# Side-chain swaps in a minibinder against a ChsH2 zinc ribbon protein

The target was the ChsH2 rubredoxin-like zinc ribbon domain-containing protein from Candidatus Marsarchaeota.

Target sequence: MKLQEIKQIYQKSIDSNLLPFIECDACGHKFFYPRARCPRCFSNKLQVKNSAGVGSVFSYTKFNTKSGESVIYAIIELAEGVRMYSNVFAQRIYVGLRVKAIFKELKGKRVVYFEEEGA

Starting minibinder sequence: QVRINFTHKLPDGTVVNGEFVHKDGEPKVYRKPYLAYMMLIYLKLKNGEIDQEEAQKLLDEAEDMSDEELEKKYDELANQ

Backbone model:
Amino acid sequence: MKLQEIKQIYQKSIDSNLLPFIECDACGHKFFYPRARCPRCFSNKLQVKNSAGVGSVFSYTKFNTKSGESVIYAIIELAEGVRMYSNVFAQRIYVGLRVKAIFKELKGKRVVYFEEEGA
Amino acid sequence: QVRINFTHKLPDGTVVNGEFVHKDGEPKVYRKPYLAYMMLIYLKLKNGEIDQEEAQKLLDEAEDMSDEELEKKYDELANQ
Repeated sequence: MKLQEIKQIYQKSIDSNLLPFIECDACGHKFFYPRARCPRCFSNKLQVKNSAGVGSVFSYTKFNTKSGESVIYAIIELAEGVRMYSNVFAQRIYVGLRVKAIFKELKGKRVVYFEEEGA
Repeated sequence: QVRINFTHKLPDGTVVNGEFVHKDGEPKVYRKPYLAYMMLIYLKLKNGEIDQEEAQKLLDEAEDMSDEELEKKYDELANQ
């Protein structure tokens, strides 16, 4: 499967409010960022799957700008054991905070963010 | 947990104050050059200069970079 085919599948999944990830059929490694080869064993035997879209904050960086704006960018550990980067919309942030994927349209393209699961 | 408080001035003059918190003691993501690079990537994403896919690519590639490589990548991105 070519990288561009994987990226097209990713965009189709996201357009349908599904969060994709990749599992390597050769070694079982799971990862988020689209690649044509497994970063662990270099196999091209890859399968695109969909996450349940739930997980927890593994780490975060909270930025405060001079305008007083506060922004959270985090590593999310999905229930499937996949880590990914994303903005998090939450009133409070801490390691272990439960989060869920949200899908929003931005400039004609559907994108993924995370928010606190149940307040 | 690992907790780091930091202050960084971005190329546009914006001063960012923040804290980085990590669940486990995996040190490669709390080095000052890495945190500076992450903040610049976020600024570019916020300003619409890059999209979420490119931001995730840059951060994924940065995890294994040396401090010297990160400083070089920071300068390259800042001059775009």

All structures and outcomes described here were computed predictions, not measurements.

## 1. Variant E53L

The first swap was E53L, in the binder's second helix, and predicted binding improved greatly over the starting design. The glutamate had formed a salt bridge with target K7 and rested against Y33. The leucine instead settled among target Y10, F32 and P34, while binder M38, L45 and D51 gained packing against target Y85, L106 and K109, respectively. A carboxylate was probably ill suited to this largely nonpolar patch, despite its salt bridge. The variant became the reference, the best design so far, on which further swaps were made and judged.

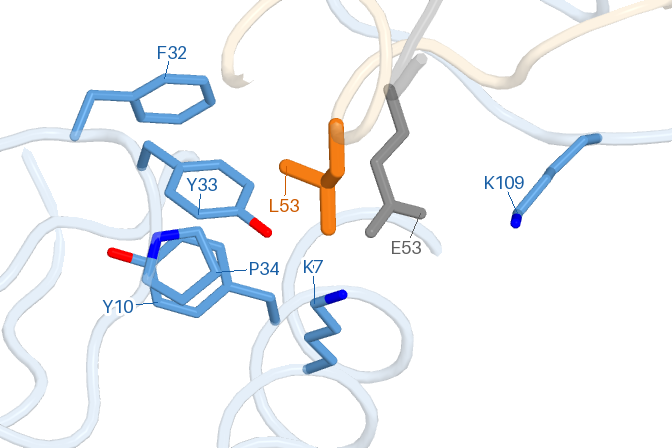
E53L, with the old side chain in gray, the new one in orange, and target K7, Y10, F32, Y33, P34 and K109 in blue. Dashes in these pictures mark polar contacts in a single prediction; a bond that most other predictions lack is treated as absent in the text.

## 2. Variant Q52K and L53E

Modeling suggested that, upon Q52K and L53E, the binder lost much of its affinity. In the reference, binder Q52 lay against target V111 and hydrogen-bonded to the backbone of V112. The variant could not be placed reliably on the target, so its contacts were unknown. Restoring the glutamate undid the preceding swap and may have sufficed for the loss, leaving the lysine's share uncertain. Neither swap was kept.

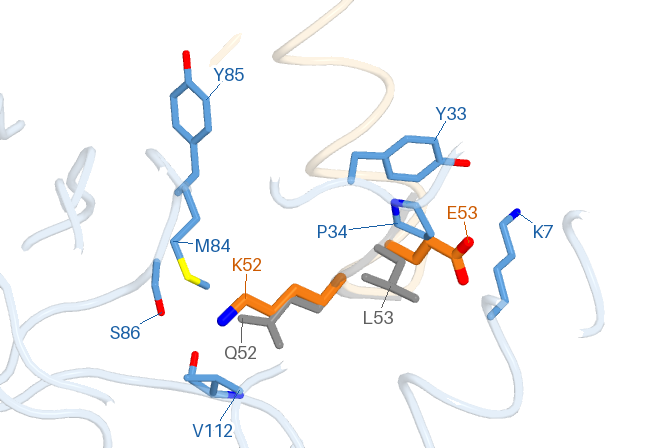
Q52K and L53E, with the variant laid onto the earlier design's pose, near target K7, Y33, P34, M84, Y85, S86 and V112.

## 3. Variant H22Y and Q56T

Where H22Y and Q56T were made, predicted affinity fell steeply. On the binder's second strand, H22 had packed against target F58 and S59, which the tyrosine only grazed. In the second helix, T56 still met target F32 and Y33 but lacked the glutamine's contact with M84 and its hydrogen bond to the Y85 backbone, perhaps because threonine was too short. Binder M38 also left target Y85, and a new salt bridge from binder D60 to target R35 did not compensate. Either swap could have been responsible, and both were discarded.

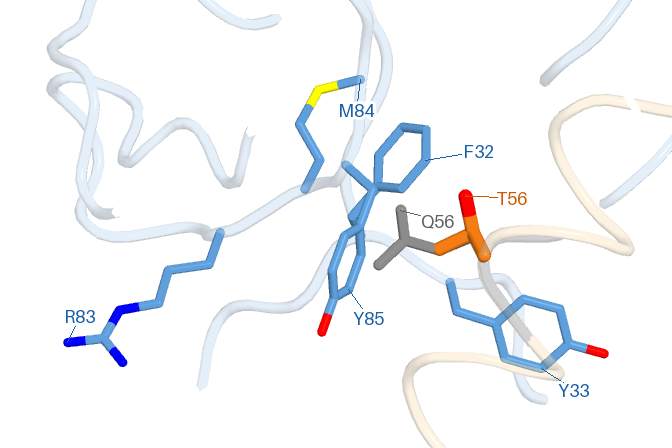
Q56T beside target F32, Y33, R83, M84 and Y85.

## 4. Variant V29A

With the reference as the baseline, V29A left predicted affinity about level. This binder loop valine had only brushed target I75 and Y85, and the alanine made no lasting contact. There seemed to be little at the interface to lose by trimming it. The reference kept V29.

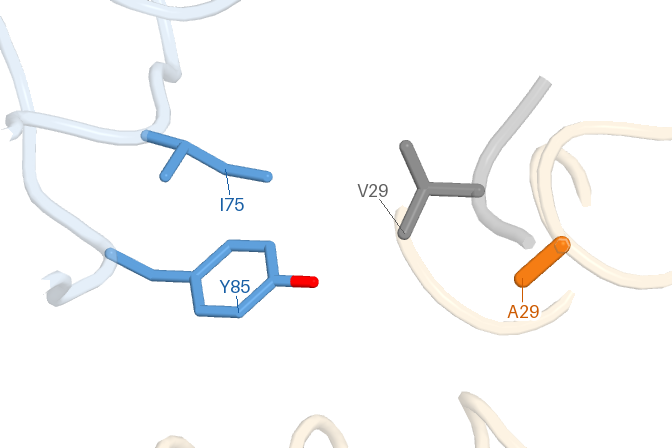
V29A with target I75 and Y85.

## 5. Variant L45P

For L45P, the predicted consequence was much weaker binding. The leucine, in the binder's first helix, had leaned on target L106, whereas the proline found no stable partner. Binder M38 and M39, in the same helix, lost their packing on target Y85 and T61, although binder E19 and Q56 gained contacts with target Y60 and Y85. Proline lacks the amide hydrogen needed for helical bonding, so it may have disturbed the helix as well as removing a hydrophobic contact. The leucine was retained.

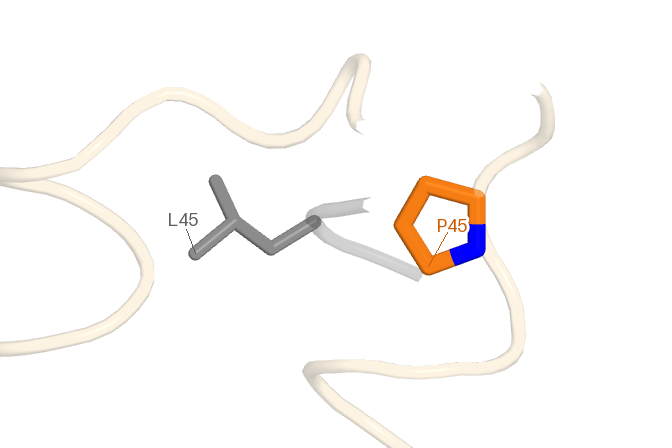
L45P, with the old binder laid onto the new pose and no target residue near enough to be drawn.

## 6. Variant G18Y and E19N

Upon G18Y and E19N, the modeled binder lost a large part of its affinity. Binder E19 had paired backbone to backbone with target K62, joining the second strand to a target strand, but N19 only skimmed Y60, T61 and K62. Binder G18 had lightly touched target K62 and F63, whereas Y18 packed on T61, which binder F6 no longer did. The added ring may have crowded the strand pairing, although the swaps were not separated. A new salt bridge between binder K46 and target E69 did not rescue the variant, which was dropped.

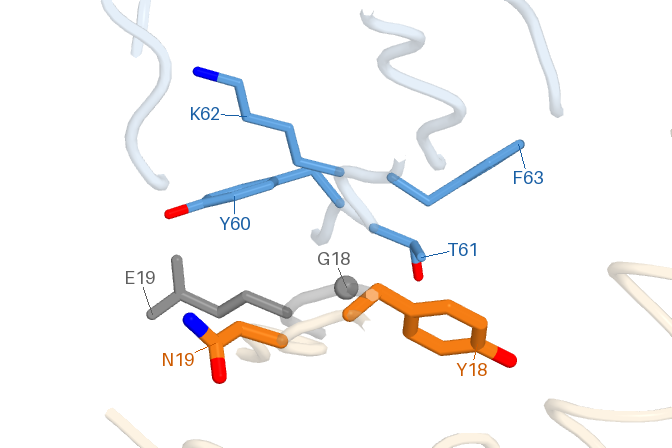
G18Y and E19N alongside target Y60, T61, K62 and F63.

## 7. Variant D60E

Where D60E was made, predicted affinity was essentially preserved. The aspartate, in the binder's second helix, had made only glancing contact with target Y33, R35 and Y85, while the longer glutamate formed a salt bridge with R35. Such ion pairs compete with water, which may explain the lack of benefit. The reference stood.

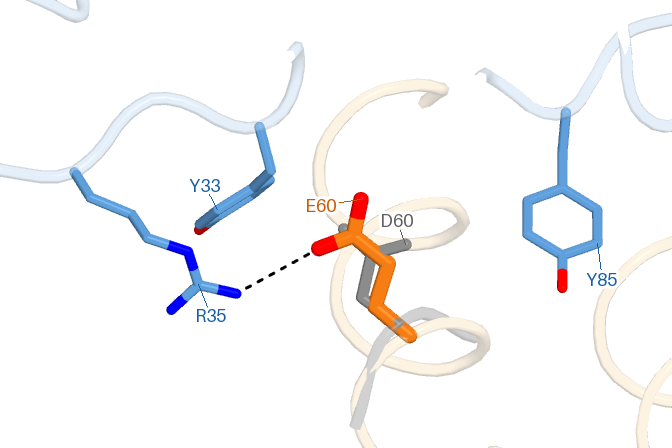
D60E near target Y33, R35 and Y85.

## 8. Variant E19G and H22F

Relative to the reference, E19G and H22F lowered predicted affinity. Binder G19 lost the backbone hydrogen bond to target K62, and F22 packed on target S59 but no longer on F58. Binder F20 replaced F6 against target T61, binder Q56 gained packing on target Y85, and binder L59 left target Y73. A flexible glycine may have loosened the strand, but the phenylalanine could also have contributed. Neither was carried forward.

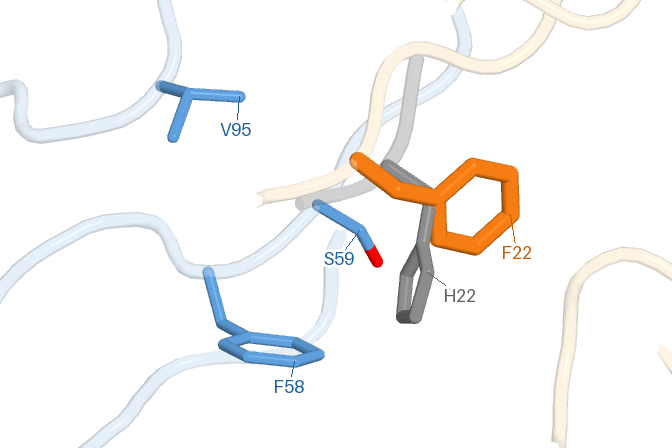
H22F with target F58, S59 and V95.

## 9. Variant E19D and H22W

The same positions received E19D and H22W, and predicted binding worsened. The local contacts did not explain this. Binder D19 kept the backbone pairing with target K62 and added a hydrogen bond to T61, W22 reached target I75 as well as F58 and S59, and binder K46 formed a salt bridge with target E69. One possible clue was that binder F20 again took the place of F6 on target T61. The pair was set aside.

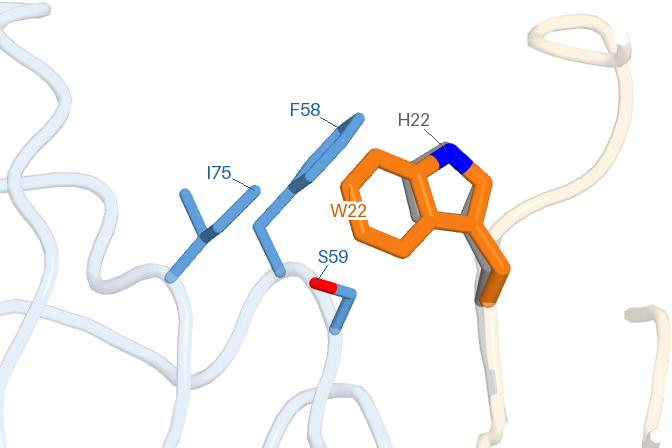
H22W with target F58, S59 and I75.

## 10. Variant K23P and Q56N

Modeling suggested that, upon K23P and Q56N, the binder gained affinity. In the loop after the second strand, P23 rested on target F58 as the lysine had. Binder N56 kept the contact with target F32 and the hydrogen bond to the Y85 backbone, which threonine had lost, and it packed on Y85 in place of Y33 and M84.

Elsewhere, binder N17 gained backbone pairing with target N64, Q52 a hydrogen bond to target S86, and D60 packing on target Y33, while binder Q1 and M38 left target V95 and Y85. Proline may have stiffened the loop, or the shorter amide may have seated the helix better, but neither swap was tested alone. Both entered the new reference.

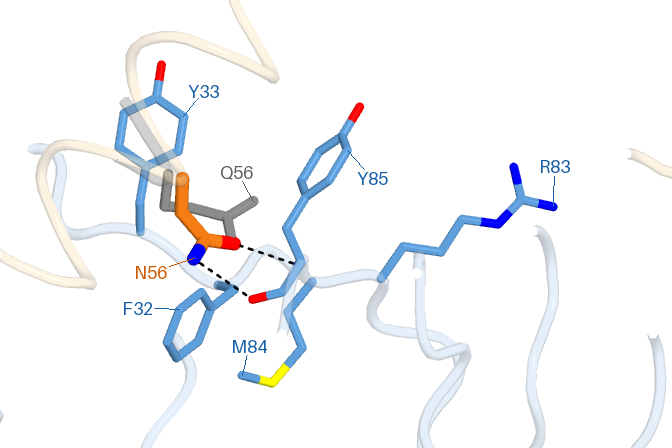
Q56N beside target F32, Y33, R83, M84 and Y85.

## 11. Variant K57R and D60E

With K57R and D60E in the second helix, computed affinity stayed near that of the new reference. Binder R57 lay on target Y33 as the lysine had. Binder E60 kept the salt bridge to target R35 that D60 made in this reference but gave up packing on Y33, which binder L53 picked up. Both swaps conserved charge and seemed merely to redistribute contacts. They were not adopted.

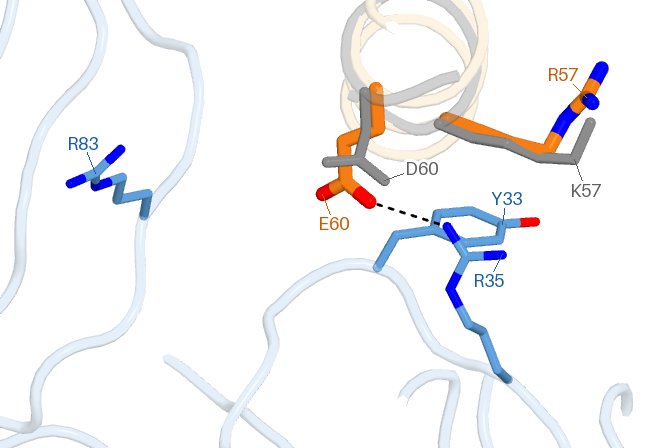
K57R and D60E near target Y33, R35 and R83.

## 12. Variant L43Y

Against the reference, L43Y kept predicted affinity around baseline. The leucine, in the binder's first helix, had no persistent target contact, whereas the tyrosine reached target F63. Meanwhile, the backbone bond between binder N17 and target N64 disappeared. The gain and loss may have offset each other, and the reference was unchanged.

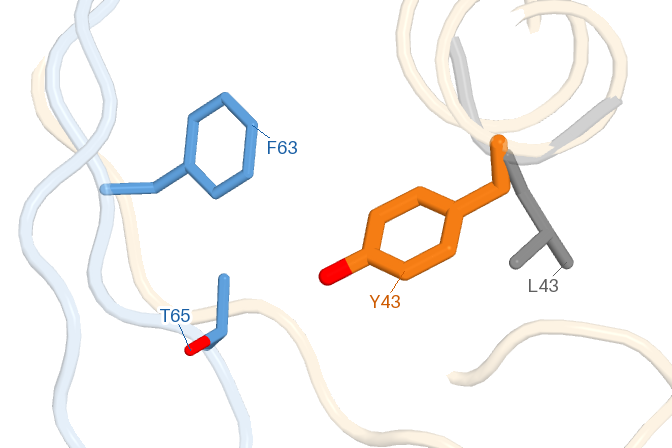
L43Y with target F63 and T65.

## 13. Variant Y30N and K57R

For Y30N together with K57R, the prediction was that binding held. Binder Y30, in a loop, had only grazed target I75, and the asparagine made no regular contact. Binder R57 again stayed on target Y33. Like neighboring V29, Y30 appeared peripheral to the interface. Neither swap was retained.

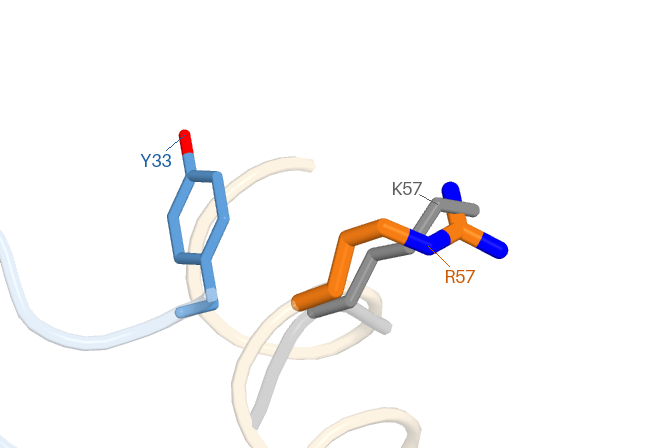
K57R beside target Y33.

## 14. Variant K57R

Upon K57R alone, the binder was predicted to retain its affinity. Lysine and arginine both packed on target Y33, probably because each could lay a long, positively charged side chain against the ring. This agreed with the paired variants, and the reference kept its lysine.

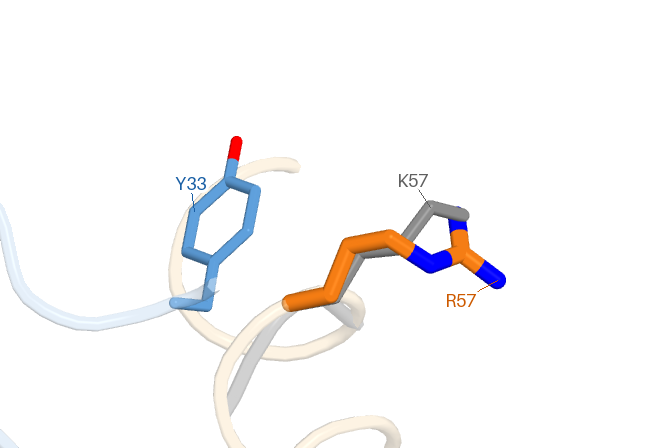
K57R and target Y33 in close-up.

## 15. Variant E26S

Where E26S was made, modeled affinity was little changed. Binder E26 had formed a salt bridge with target R83 in the starting design, but in the reference this loop residue had no consistent partner, and neither did the serine. Its charge appeared dispensable, and the swap was not taken up.

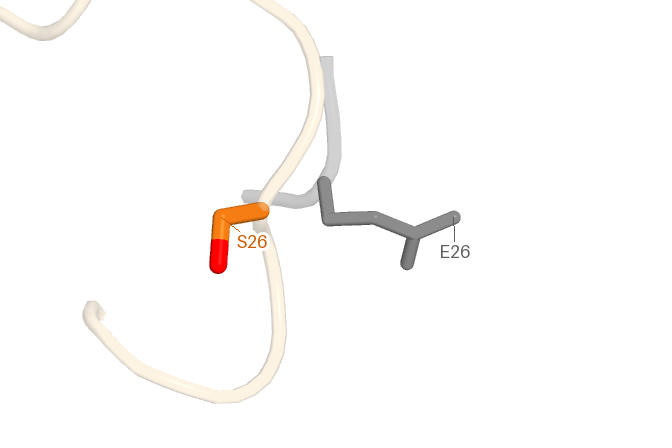
E26S, with no target residue close enough to be drawn.

## 16. Variant L53G

Compared with the reference, L53G left predicted affinity about the same. The leucine's packing on target Y10, F32 and P34 gave way to faint contact with Y33 and P34, and binder Q52 stopped packing on target V112. This tolerance suggested that E53L had helped more by removing glutamate than by adding leucine, although the intervening K23P and Q56N could have cushioned the loss. L53 stayed in the reference.

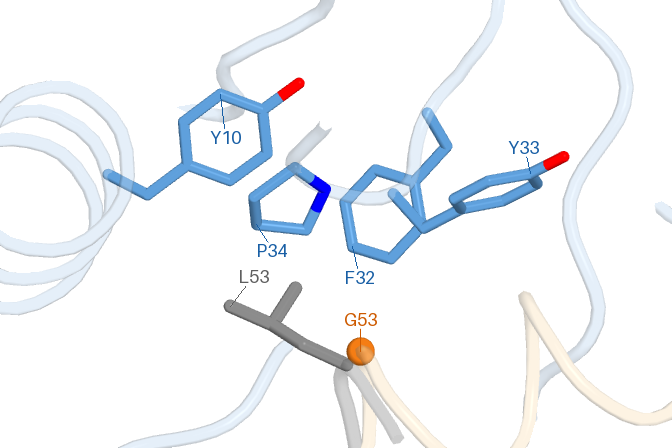
L53G with target Y10, F32, Y33 and P34.

## 17. Variant E26S and K46E

E26S was combined with K46E, and predicted binding held. Binder position 26 remained without a steady partner. In the first helix, K46 had just brushed target L106 and K107, whereas E46 made a backbone-mediated hydrogen bond with K107. Binder Y42 gained a hydrogen bond to target N87, and binder Q52 lost its packing on target V112. Position 46 seemed to accept either charge, and the reference was kept.

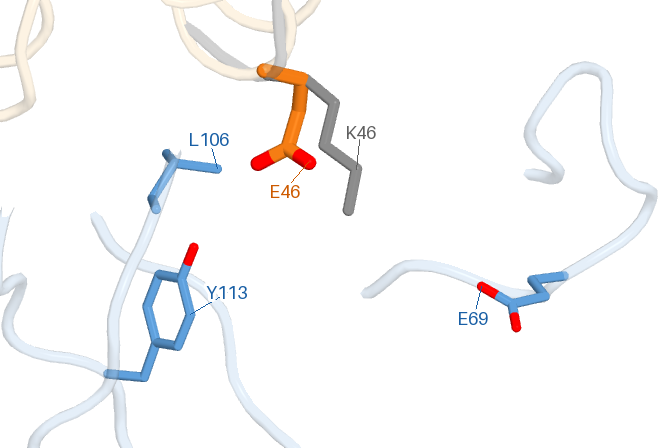
K46E near target E69, L106 and Y113.

## 18. Variant V15I and K57R

Modeling indicated that, with V15I and K57R, the binder roughly maintained its affinity. On the second strand, V15 had skimmed target N64, and the isoleucine extended this slight contact to T65 and K66. Binder R57 remained on target Y33. The extra carbon apparently buried too little surface to matter, and neither swap was kept.

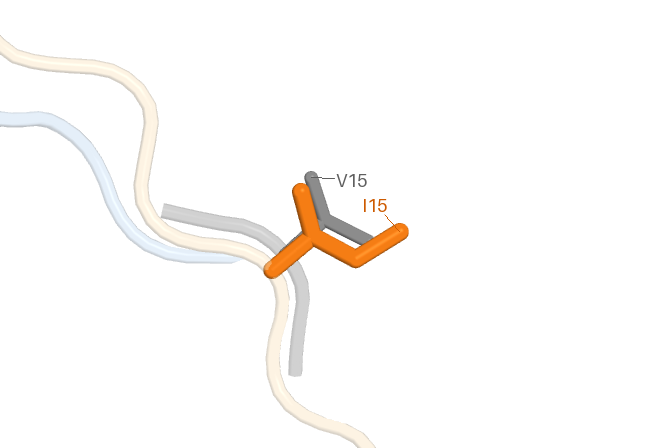
V15I, with no target residue within drawing distance.

## 19. Variant N17T

With the reference as the baseline, N17T made no clear difference to predicted affinity. The threonine preserved the second strand's backbone hydrogen bond to target N64, and binder Q1 regained contact with target V95. Because the bond joined main-chain atoms, it probably did not depend on the asparagine side chain. The swap was not adopted.

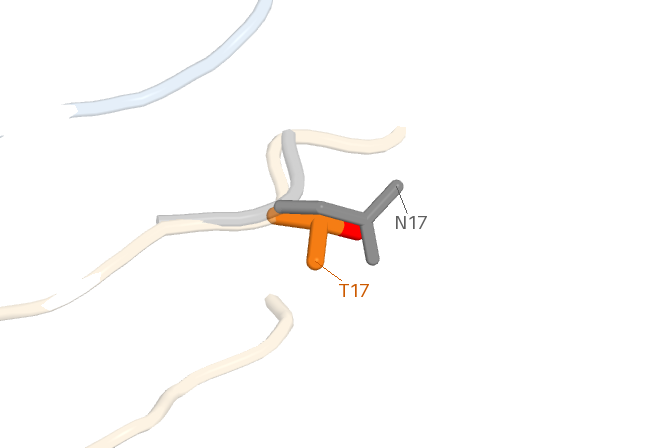
N17T, with no target residue near enough to appear.

## The final design and what the target favored

The best design was variant 10, which carried E53L, K23P and Q56N. It was predicted to bind far better than the starting design, with a confidently modeled interface.

Final sequence: QVRINFTHKLPDGTVVNGEFVHPDGEPKVYRKPYLAYMMLIYLKLKNGEIDQLEANKLLDEAEDMSDEELEKKYDELANQ

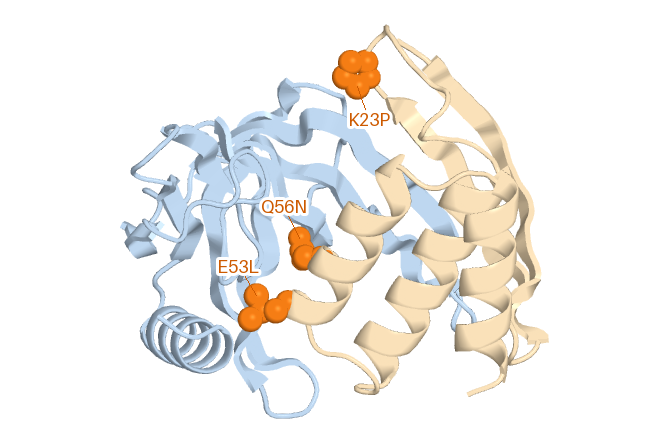
The whole final complex, with the target in pale blue, the binder in pale orange, and the side chains changed by K23P, E53L and Q56N as orange spheres.

The predictions favored a binder that paired a strand with the target and laid two helices beside it. Binder N17, E19 and V21 bonded to the backbones of target N64, K62 and Y60, with binder F6 on target T61 and binder H22 and P23 on target F58. In the first helix, the hydrophobic and aromatic M38, M39, Y42 and L45 together covered target F63, V71, Y73 and L106.

In the second helix, the predictions favored an uncharged residue at position 53, facing target Y10, F32 and P34, where leucine and glycine both served. The best design also had amides at positions 52 and 56, hydrogen-bonded to the backbones of target V112 and Y85, although asparagine's advantage at 56 was seen only alongside P23. Binder Y34, L59 and E63 surrounded target Y85 but were never varied. Lysine or arginine at binder position 57 suited target Y33, and either acid at 60 suited target R35.

The predictions most clearly disfavored glutamate at binder position 53 and proline at 45. Variants that replaced E19, put a larger aromatic residue at 22, or carried G18Y, Q52K or Q56T also fared worse, though each was tested only in a pair. Swaps at peripheral positions brought no predicted gain, and an added salt bridge was not enough to produce one.